Mutations in a minibinder against an NTR domain-containing protein

The target is an NTR domain-containing protein from Anthophila.

Target sequence: MWQLRFWMYLLLIALSLAPVQRVAACSCMSSHPQKLFCSSDFVVLVRVKKVTNVNEHEIAYSVKINKIFKVNSKTSYTILKKNILWTASSEVLCGVDLKVGETYVVSGNTYSGDKANISLCGIKMAWRSVTSRQRKGFKHLYRYGCPCSIHYTPWWTKGAVLESTDGKECLWESKPGPEECQRNYGVCMPGPLGCSWVPSVPYKNCIKEYQQKREQQRAREP

Starting binder sequence: SDLPLMIKHLSPEERQRLGDLSHEEQYQVFKDTVQNNPKAKAFAEERGPFDEIVEETYKLLFND

Computed backbone of the complex, before any changes:
């Protein structure tokens, strides 16, 4: 009786300790377009022409480069001129899935010295889904914001983070904060006393709509 | 061009004023702000005719 109860408890503990383990997915820290632009060796607008499964581990995309938004060196430019973007064959290893015939903004690195590498940790955006403000960011604005840091911040900690950072960072505030406004329309730019989000028309409109929605929600709460 | 860097000469107060304005008011206040800010004015004048440079910079920074 007592030993049977003991085995039952061990079985229950073993069942509760059985992990629902999934292979760890691709892990990336931040996805703000400006931060990715500033940290990448290249940022390009490409049309995908062909996909080749080169081996078990690598995919090569043959592309037409429609525009180079950023390239950080002559070496990176020479590698890009090969018109081939390399990625891992699986999403678990941060491989990028691009559709033939589609146009994307992609970013990557040339750390290998001979390949333009792209991953899920970089920019991968269908051009048709990029906002007009983000398009202007890629073309004209993000490069001038690179002296600034963009810090993904829990919305409720904003005041404390601002005091600790000397105001040299733009805060990208998590939901229910204006996360989408800052991602979709935010450009972080330097100033005499630190960095701030540019108060562009589309940014201000988004923030205004966000604030109105929050005010309506507060008015409805019992 | 480096026109977007004009904003780095604007004080937090000047930027906040621009952030608080309606769309129609923002351009005129931006132009006046640049005119009255010696560093921003010099930045603009180094690059071409003041009115053309300020209008182009406004469109880059604040419009789509």
């Amino acid at each position: 009786m007592w030993q049977l109860r003991f085995w039952m408890y061990l079985l229950l503990i073993a069942l509760s300790l059985a992990p629902v383990q999934r292979v760890a997915a691709c892990s990336c820290m931040s996805s703000h377009p400006q931060k990715l632009f500033c940290s990448s060796d290249f940022v390009v607008l490409v049309r995908v022409k062909k996909v080749t499964n080169v081996n078990e581990h690598e995919i090569a995309y043959s592309v037409k480069i429609n525009k180079i938004f950023k390239v950080n060196s002559k070496t990176s430019y020479t590698i890009l001129k090969k018109n081939i973007l390399w990625t891992a064959s699986s999403e678990v290893l941060c491989g990028v899935d691009l559709k033939v015939g589609e146009t994307y903004v992609v970013s990557g690195n040339t750390y290998s010295g001979d390949k333009a590498n792209i991953s899920l940790c970089g920019i991968k955006m269908a051009w048709r889904s990029v906002t007009s403000r983000q398009r202007k960011g890629f073309k004209h604005l993000y490069r001038y914001g690179c002296p600034c840091s963009i810090h993904y911040t829990p919305w409720w900690t904003k005041g404390a983070v601002l005091e600790s950072t000397d105001g040299k960072e733009c805060l990208w505030e998590s939901k229910p904060g204006p996360e989408e406004c800052q991602r979709n329309y935010g450009v972080c730019m330097p100033g005499p006393l630190g960095c701030s989000w540019v108060p562009s028309v589309p940014y201000k409109n988004c923030i205004k709509e966000y604030q109105q929605k929050r005010e309506q929600q507060r008015a409805r709460e019992p | 061009s480096d026109l977007p860097l004009m904003i780095k000469h604007l004080s937090p107060e000047e930027r906040q004023r621009l952030g608080d304005l309606s769309h129609e008011e923002q351009y005129q206040v931006f132009k006046d702000t640049v005119q009255n800010n010696p560093k921003a004015k010099a930045f603009a004048e180094e690059r071409g005719p003041f009115d053309e440079i300020v209008e182009e910079t406004y469109k880059l920074l604040f419009n789509d």

All structures and binding outcomes described here are computed predictions, not measurements.

The first step is R47Q, in the binder's fourth helix, where Arg47 has no steady contact with the target. The variant is predicted to bind far worse. Gln47 has no steady contact either, but elsewhere binder Lys8 leaves target Pro190, binder Leu18 loses its backbone hydrogen bond to target Lys204, and binder Leu60 meets target Leu141. The effect looks indirect, perhaps because the arginine helps hold the binder's helices in place. The starting design remains the parent sequence.

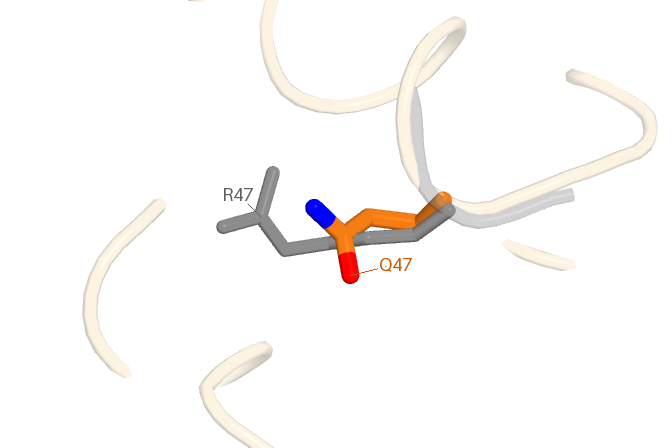
The binder's R47Q site, with the old side chain in gray and the new one in orange; target residues, blue in the close-ups, are too distant to appear here. Each close-up shows one of several predicted models, with close polar atoms joined by dashes; the text follows the consensus of the predictions, so the two can differ.

Next comes K8L, in the first helix, where Lys8 rests against target Pro190. The modelled interface deteriorates, and the mutation is dropped. Leu8 touches the same proline, so the contacts do not explain the loss, but extra hydrophobicity alone is evidently no help here.

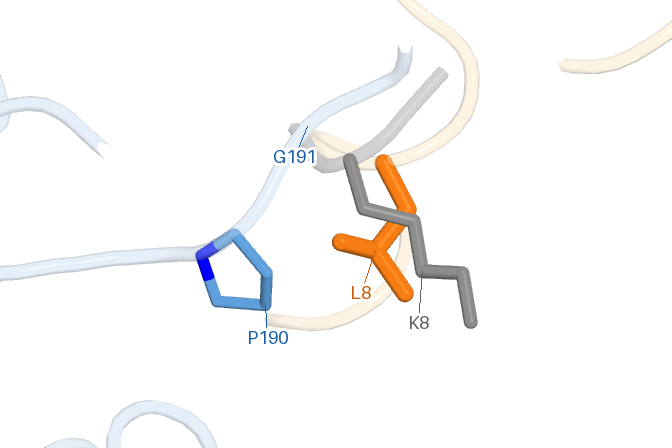
K8L beside target Pro190 and Gly191.

The third step, N63L, lies in the binder's C-terminal tail, where the backbone of Asn63 hydrogen-bonds to target Arg133 and Lys136. This variant is expected to be a stronger binder and becomes the parent sequence. Leu63 keeps those bonds and adds a contact with target Val201. The gain probably comes from covering a nonpolar side chain while leaving the main-chain interactions intact.

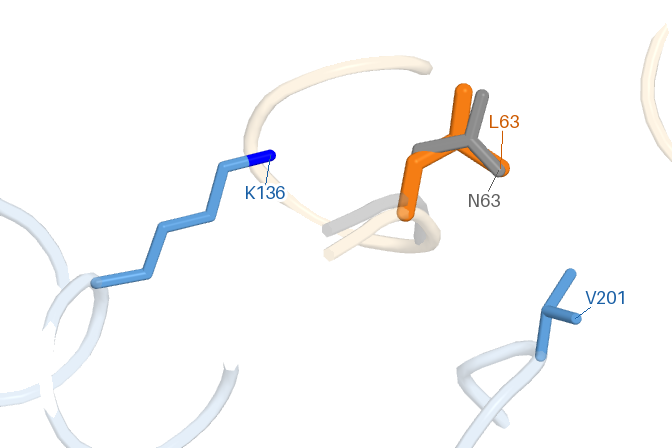
N63L with target Lys136 and Val201.

D64K reverses the side-chain charge of the binder's last residue. Asp64 lies against target Ser132 and Pro202, with a backbone hydrogen bond to target Lys136. Predicted binding is much worse, so the aspartate stays. The binder can no longer be placed reliably, which leaves no new contacts to read. A plausible cause is repulsion between the new lysine and the target's nearby Arg133 and Lys136.

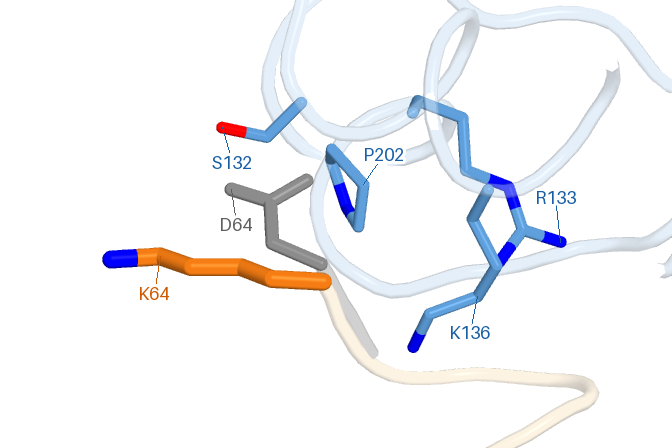
D64K among target Ser132, Arg133, Lys136 and Pro202.

In the fifth helix, L61N replaces a leucine whose backbone hydrogen-bonds to target Arg133. The result is far inferior by the score and is set aside. Here too the binder's position is too uncertain for contacts to be assigned. Asparagine is a poor helix former and can compete for backbone hydrogen bonds, so it may disturb the helix end that meets Arg133.

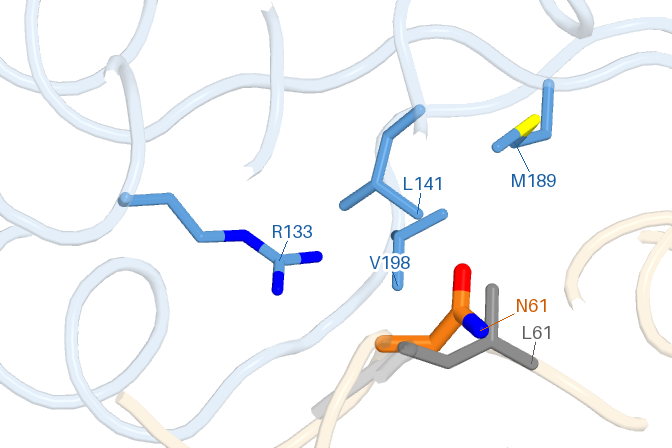
L61N with target Arg133, Leu141, Met189 and Val198.

The sixth step is I7L, in the first helix, where Ile7 sits against target Met189 and Val198. A weaker binder is expected, and Ile7 is retained. Leu7 reaches the same partners, while binder Leu60 picks up target Leu141. These contacts offer no clear cause, though isoleucine's branching may fit this hydrophobic patch more closely.

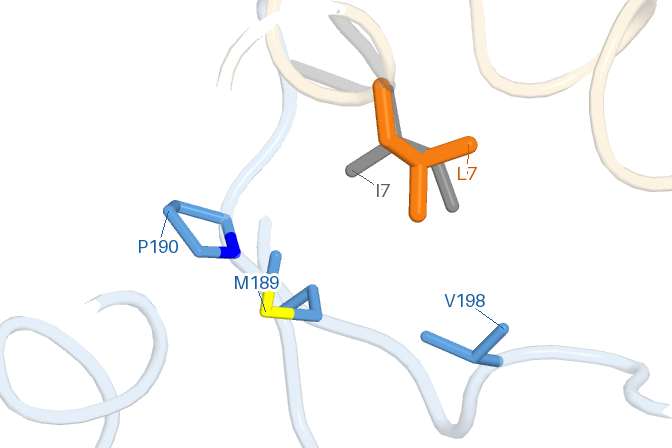
I7L facing target Met189, Pro190 and Val198.

L61T returns to binder Leu61 and its backbone bond to target Arg133. Predicted binding is about the same, and the parent sequence stands. Thr61 preserves the bond. Since a small polar residue can serve, the loss with asparagine is unlikely to reflect simply the removal of a hydrophobic side chain.

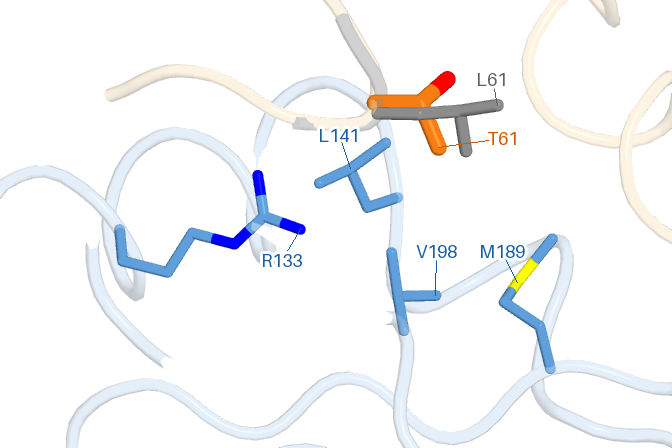
L61T near target Arg133, Leu141, Met189 and Val198.

With K8T, a threonine replaces the first-helix lysine that touches target Pro190. The modelled interface improves, and K8T joins N63L in the parent sequence. Thr8 still touches Pro190, so no new partner accounts for the gain. Given that leucine does worse than lysine here, a compact, partly polar side chain may best suit the space beside the proline.

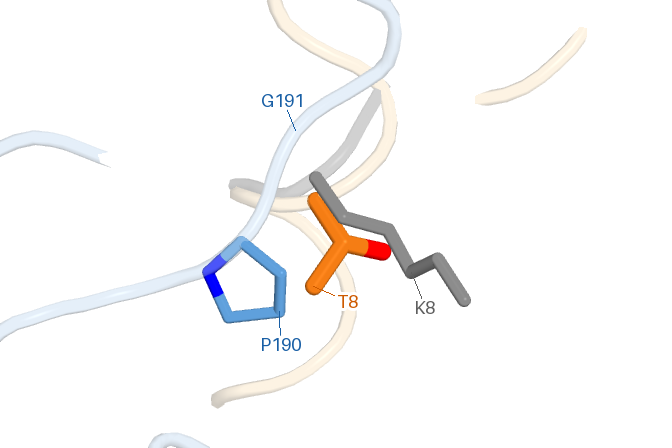
K8T next to target Pro190 and Gly191.

The ninth step, L61F, puts an aromatic ring on the fifth-helix residue whose backbone bonds to target Arg133. The variant is expected to be a much weaker binder and is not kept. Phe61 holds that bond and reaches target Leu141, Met189 and Val198, while binder Leu60 gains contact with Leu141 and a backbone bond to target Lys136. However, binder Asp2 no longer lies against target Tyr144, binder Ile7 loses Val198, and binder Leu63 loses its bond to Arg133. The ring seems to wedge into the hydrophobic patch at its neighbours' expense.

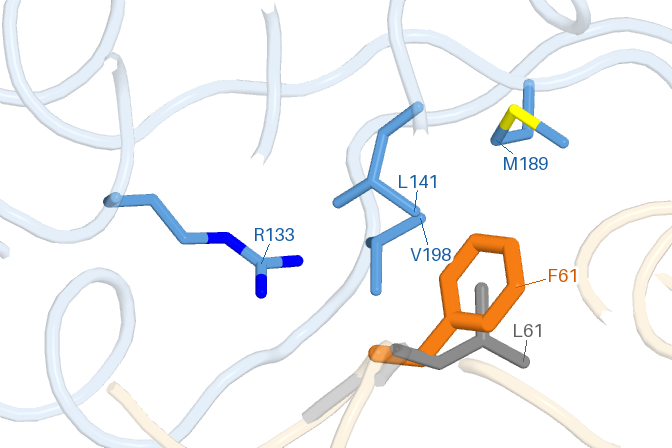
L61F alongside target Arg133, Leu141, Met189 and Val198.

Q26E changes a third-helix glutamine that hydrogen-bonds to the backbone of target Pro199. By the score it is about level with the parent sequence, which keeps Gln26. Glu26 gives up that bond for a salt bridge with target Lys204, and the backbone of binder Leu18 also bonds to this lysine. A carboxylate cannot donate a hydrogen bond to a carbonyl as an amide can, so gain and loss probably cancel.

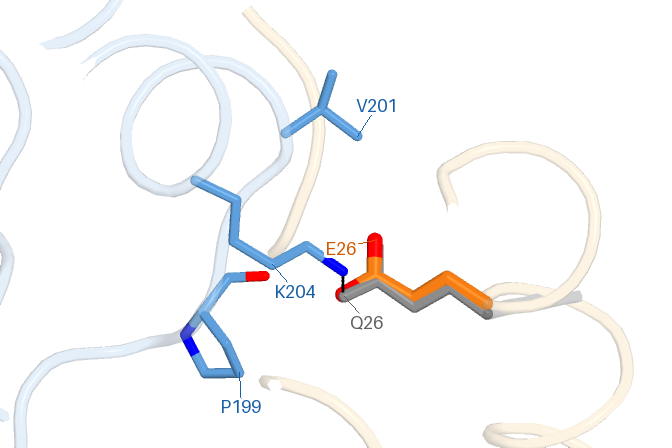
Q26E with target Pro199, Val201 and Lys204.

In the second helix, G19T adds a side chain where Gly19 only grazes target Pro199 and Lys204. The modelled interface is neither better nor worse, and glycine stays. Thr19 settles against Pro199, and the bond from binder Leu18 to Lys204 appears again. The added contact may be too small to matter, or may be offset by the loss of glycine's backbone freedom.

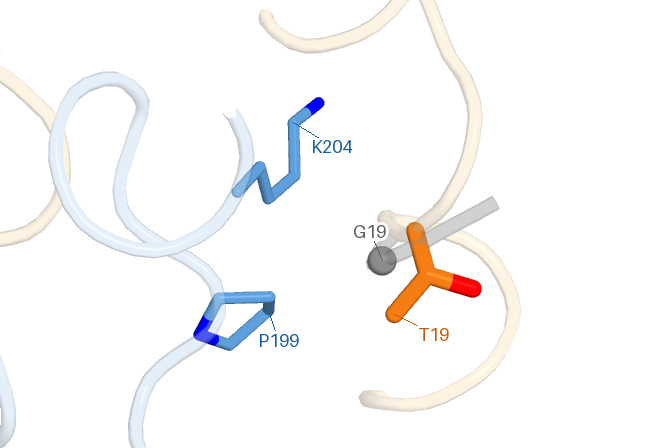
G19T beside target Pro199 and Lys204.

The twelfth step is L21A, in the loop between the second and third helices, where Leu21 hydrogen-bonds through its backbone to target Lys204. This variant is predicted to bind better, and L21A enters the parent sequence. Ala21 keeps the bond, the backbones of binder Leu18 and Gly19 now also engage Lys204, and binder His23 gains a hydrogen bond to target Asn205. The smaller side chain probably lets the loop settle around the lysine. The Leu18 bond is unlikely to be the whole reason, since it also forms with Q26E and G19T.

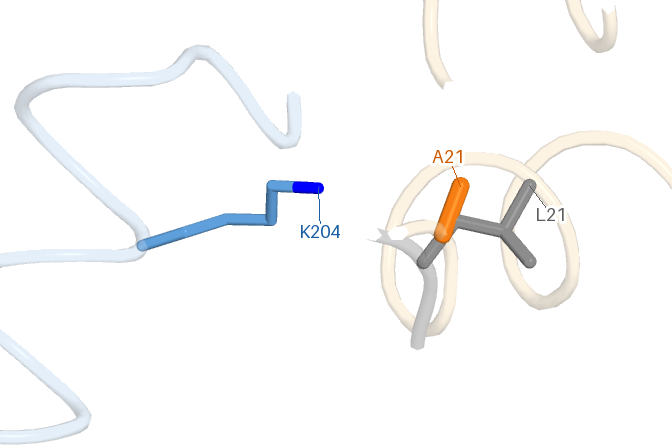
L21A with target Lys204.

S11L alters the loop between the first and second helices, where Ser11 just brushes target Pro192. Predicted binding hardly moves, so the mutation is left out. Leu11 makes fuller contact with the proline, but this spot is probably too exposed for that to count for much.

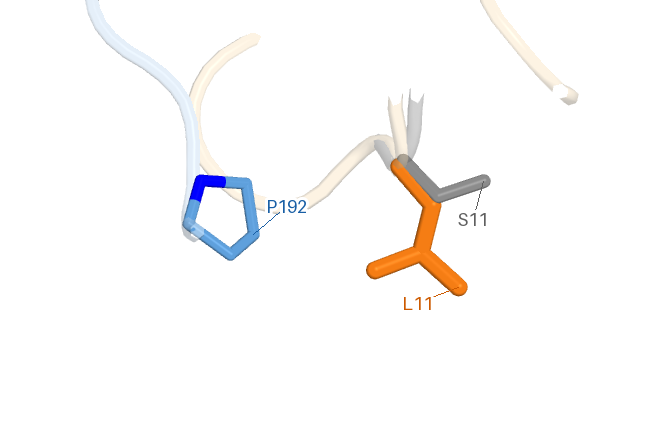
S11L near target Pro192.

R15I removes a second-helix arginine that hydrogen-bonds to target Ser196 and to the backbone of target Met189 and Pro190. The variant is expected to bind about as well, and the parent sequence is unchanged. Ile15 loses these bonds and leans on target Pro199 instead. Nonpolar contact may compensate, particularly as hydrogen bonds at a surface compete with water and often contribute less than they appear to.

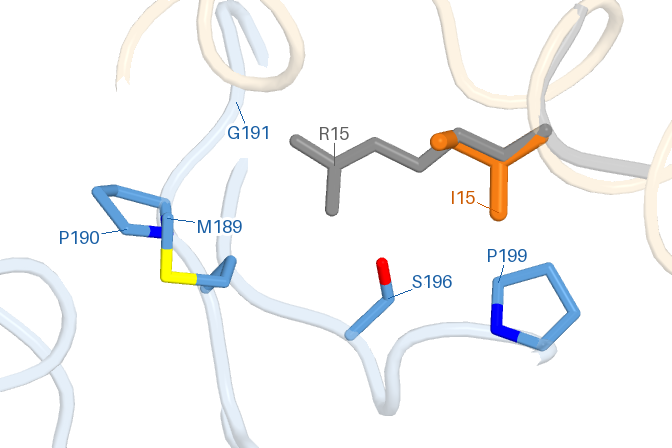
R15I among target Met189, Pro190, Gly191, Ser196 and Pro199.

L61Q places a glutamine in the fifth helix, at the leucine whose backbone bonds to target Arg133. There is no appreciable change by the score, and Leu61 remains. Gln61 maintains the bond. With leucine, threonine and glutamine all tolerated, polarity seems to matter little here; the likelier problems are the bulk of phenylalanine and the backbone preferences of asparagine.

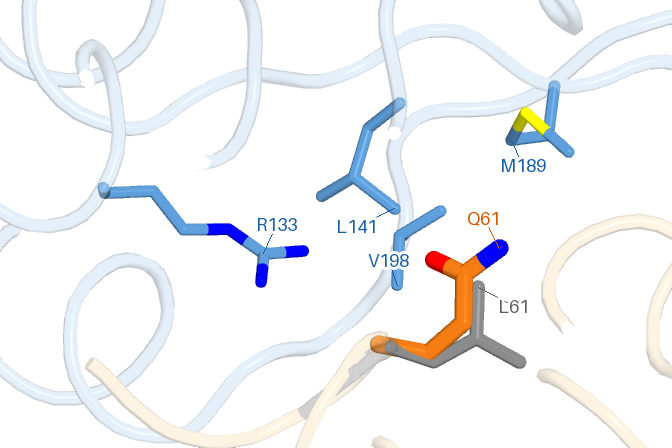
L61Q facing target Arg133, Leu141, Met189 and Val198.

In the third helix, H23N replaces a histidine that touches target Val201 and hydrogen-bonds to target Asn205. Binding is predicted to be much the same, so His23 is kept. Asn23 reproduces both interactions, which suggests that an amide can stand in for the imidazole.

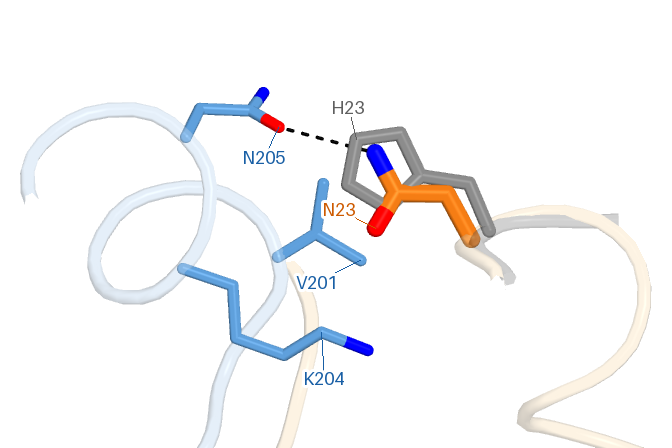
H23N with target Val201, Lys204 and Asn205.

The best design of the series carries K8T, L21A and N63L. It is predicted to bind far better than the starting design, and its interface is modelled with confidence.

Final binder sequence: SDLPLMITHLSPEERQRLGDASHEEQYQVFKDTVQNNPKAKAFAEERGPFDEIVEETYKLLFLD

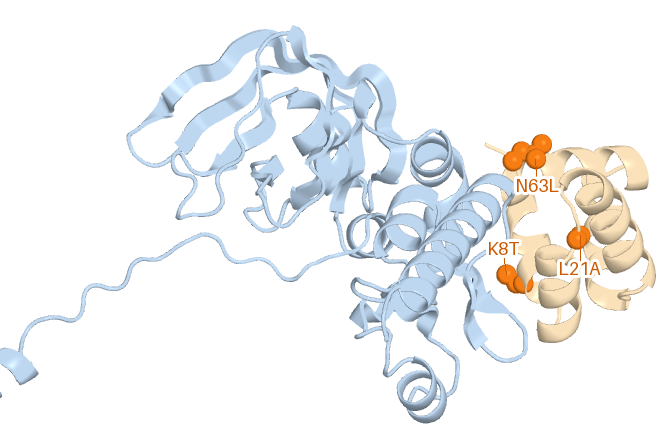
The whole final complex, with the target in pale blue, the binder in pale orange and the side chains changed by K8T, L21A and N63L as orange spheres.

The predictions favor a binder that covers this target's nonpolar surface and offers backbone to its basic residues. In the binder's first helix, Pro4 lies against target Leu141 and Tyr144, and Leu5 also meets Tyr144. Isoleucine is preferred over leucine at position 7, against target Met189 and Val198, and threonine over lysine or leucine at position 8, against target Pro190. Near the other end, binder Phe62, never varied here, lies along target Val198 to Ser200 and forms a main-chain hydrogen bond with target Val201, which is well served by a hydrophobic side chain at binder position 63.

The binder's backbone engages target Lys204 at positions 18, 19 and 21, with a small side chain favored at 21, and engages target Arg133 and Lys136 from the end of the fifth helix and the tail. Binder positions 11, 15, 19, 23 and 26 accept the alternatives tried without predicted gain, as does position 61 with threonine or glutamine. The predictions argue against phenylalanine or asparagine at 61, against lysine in place of the acidic Asp64, and against glutamine in place of Arg47, even though that arginine sits away from the interface.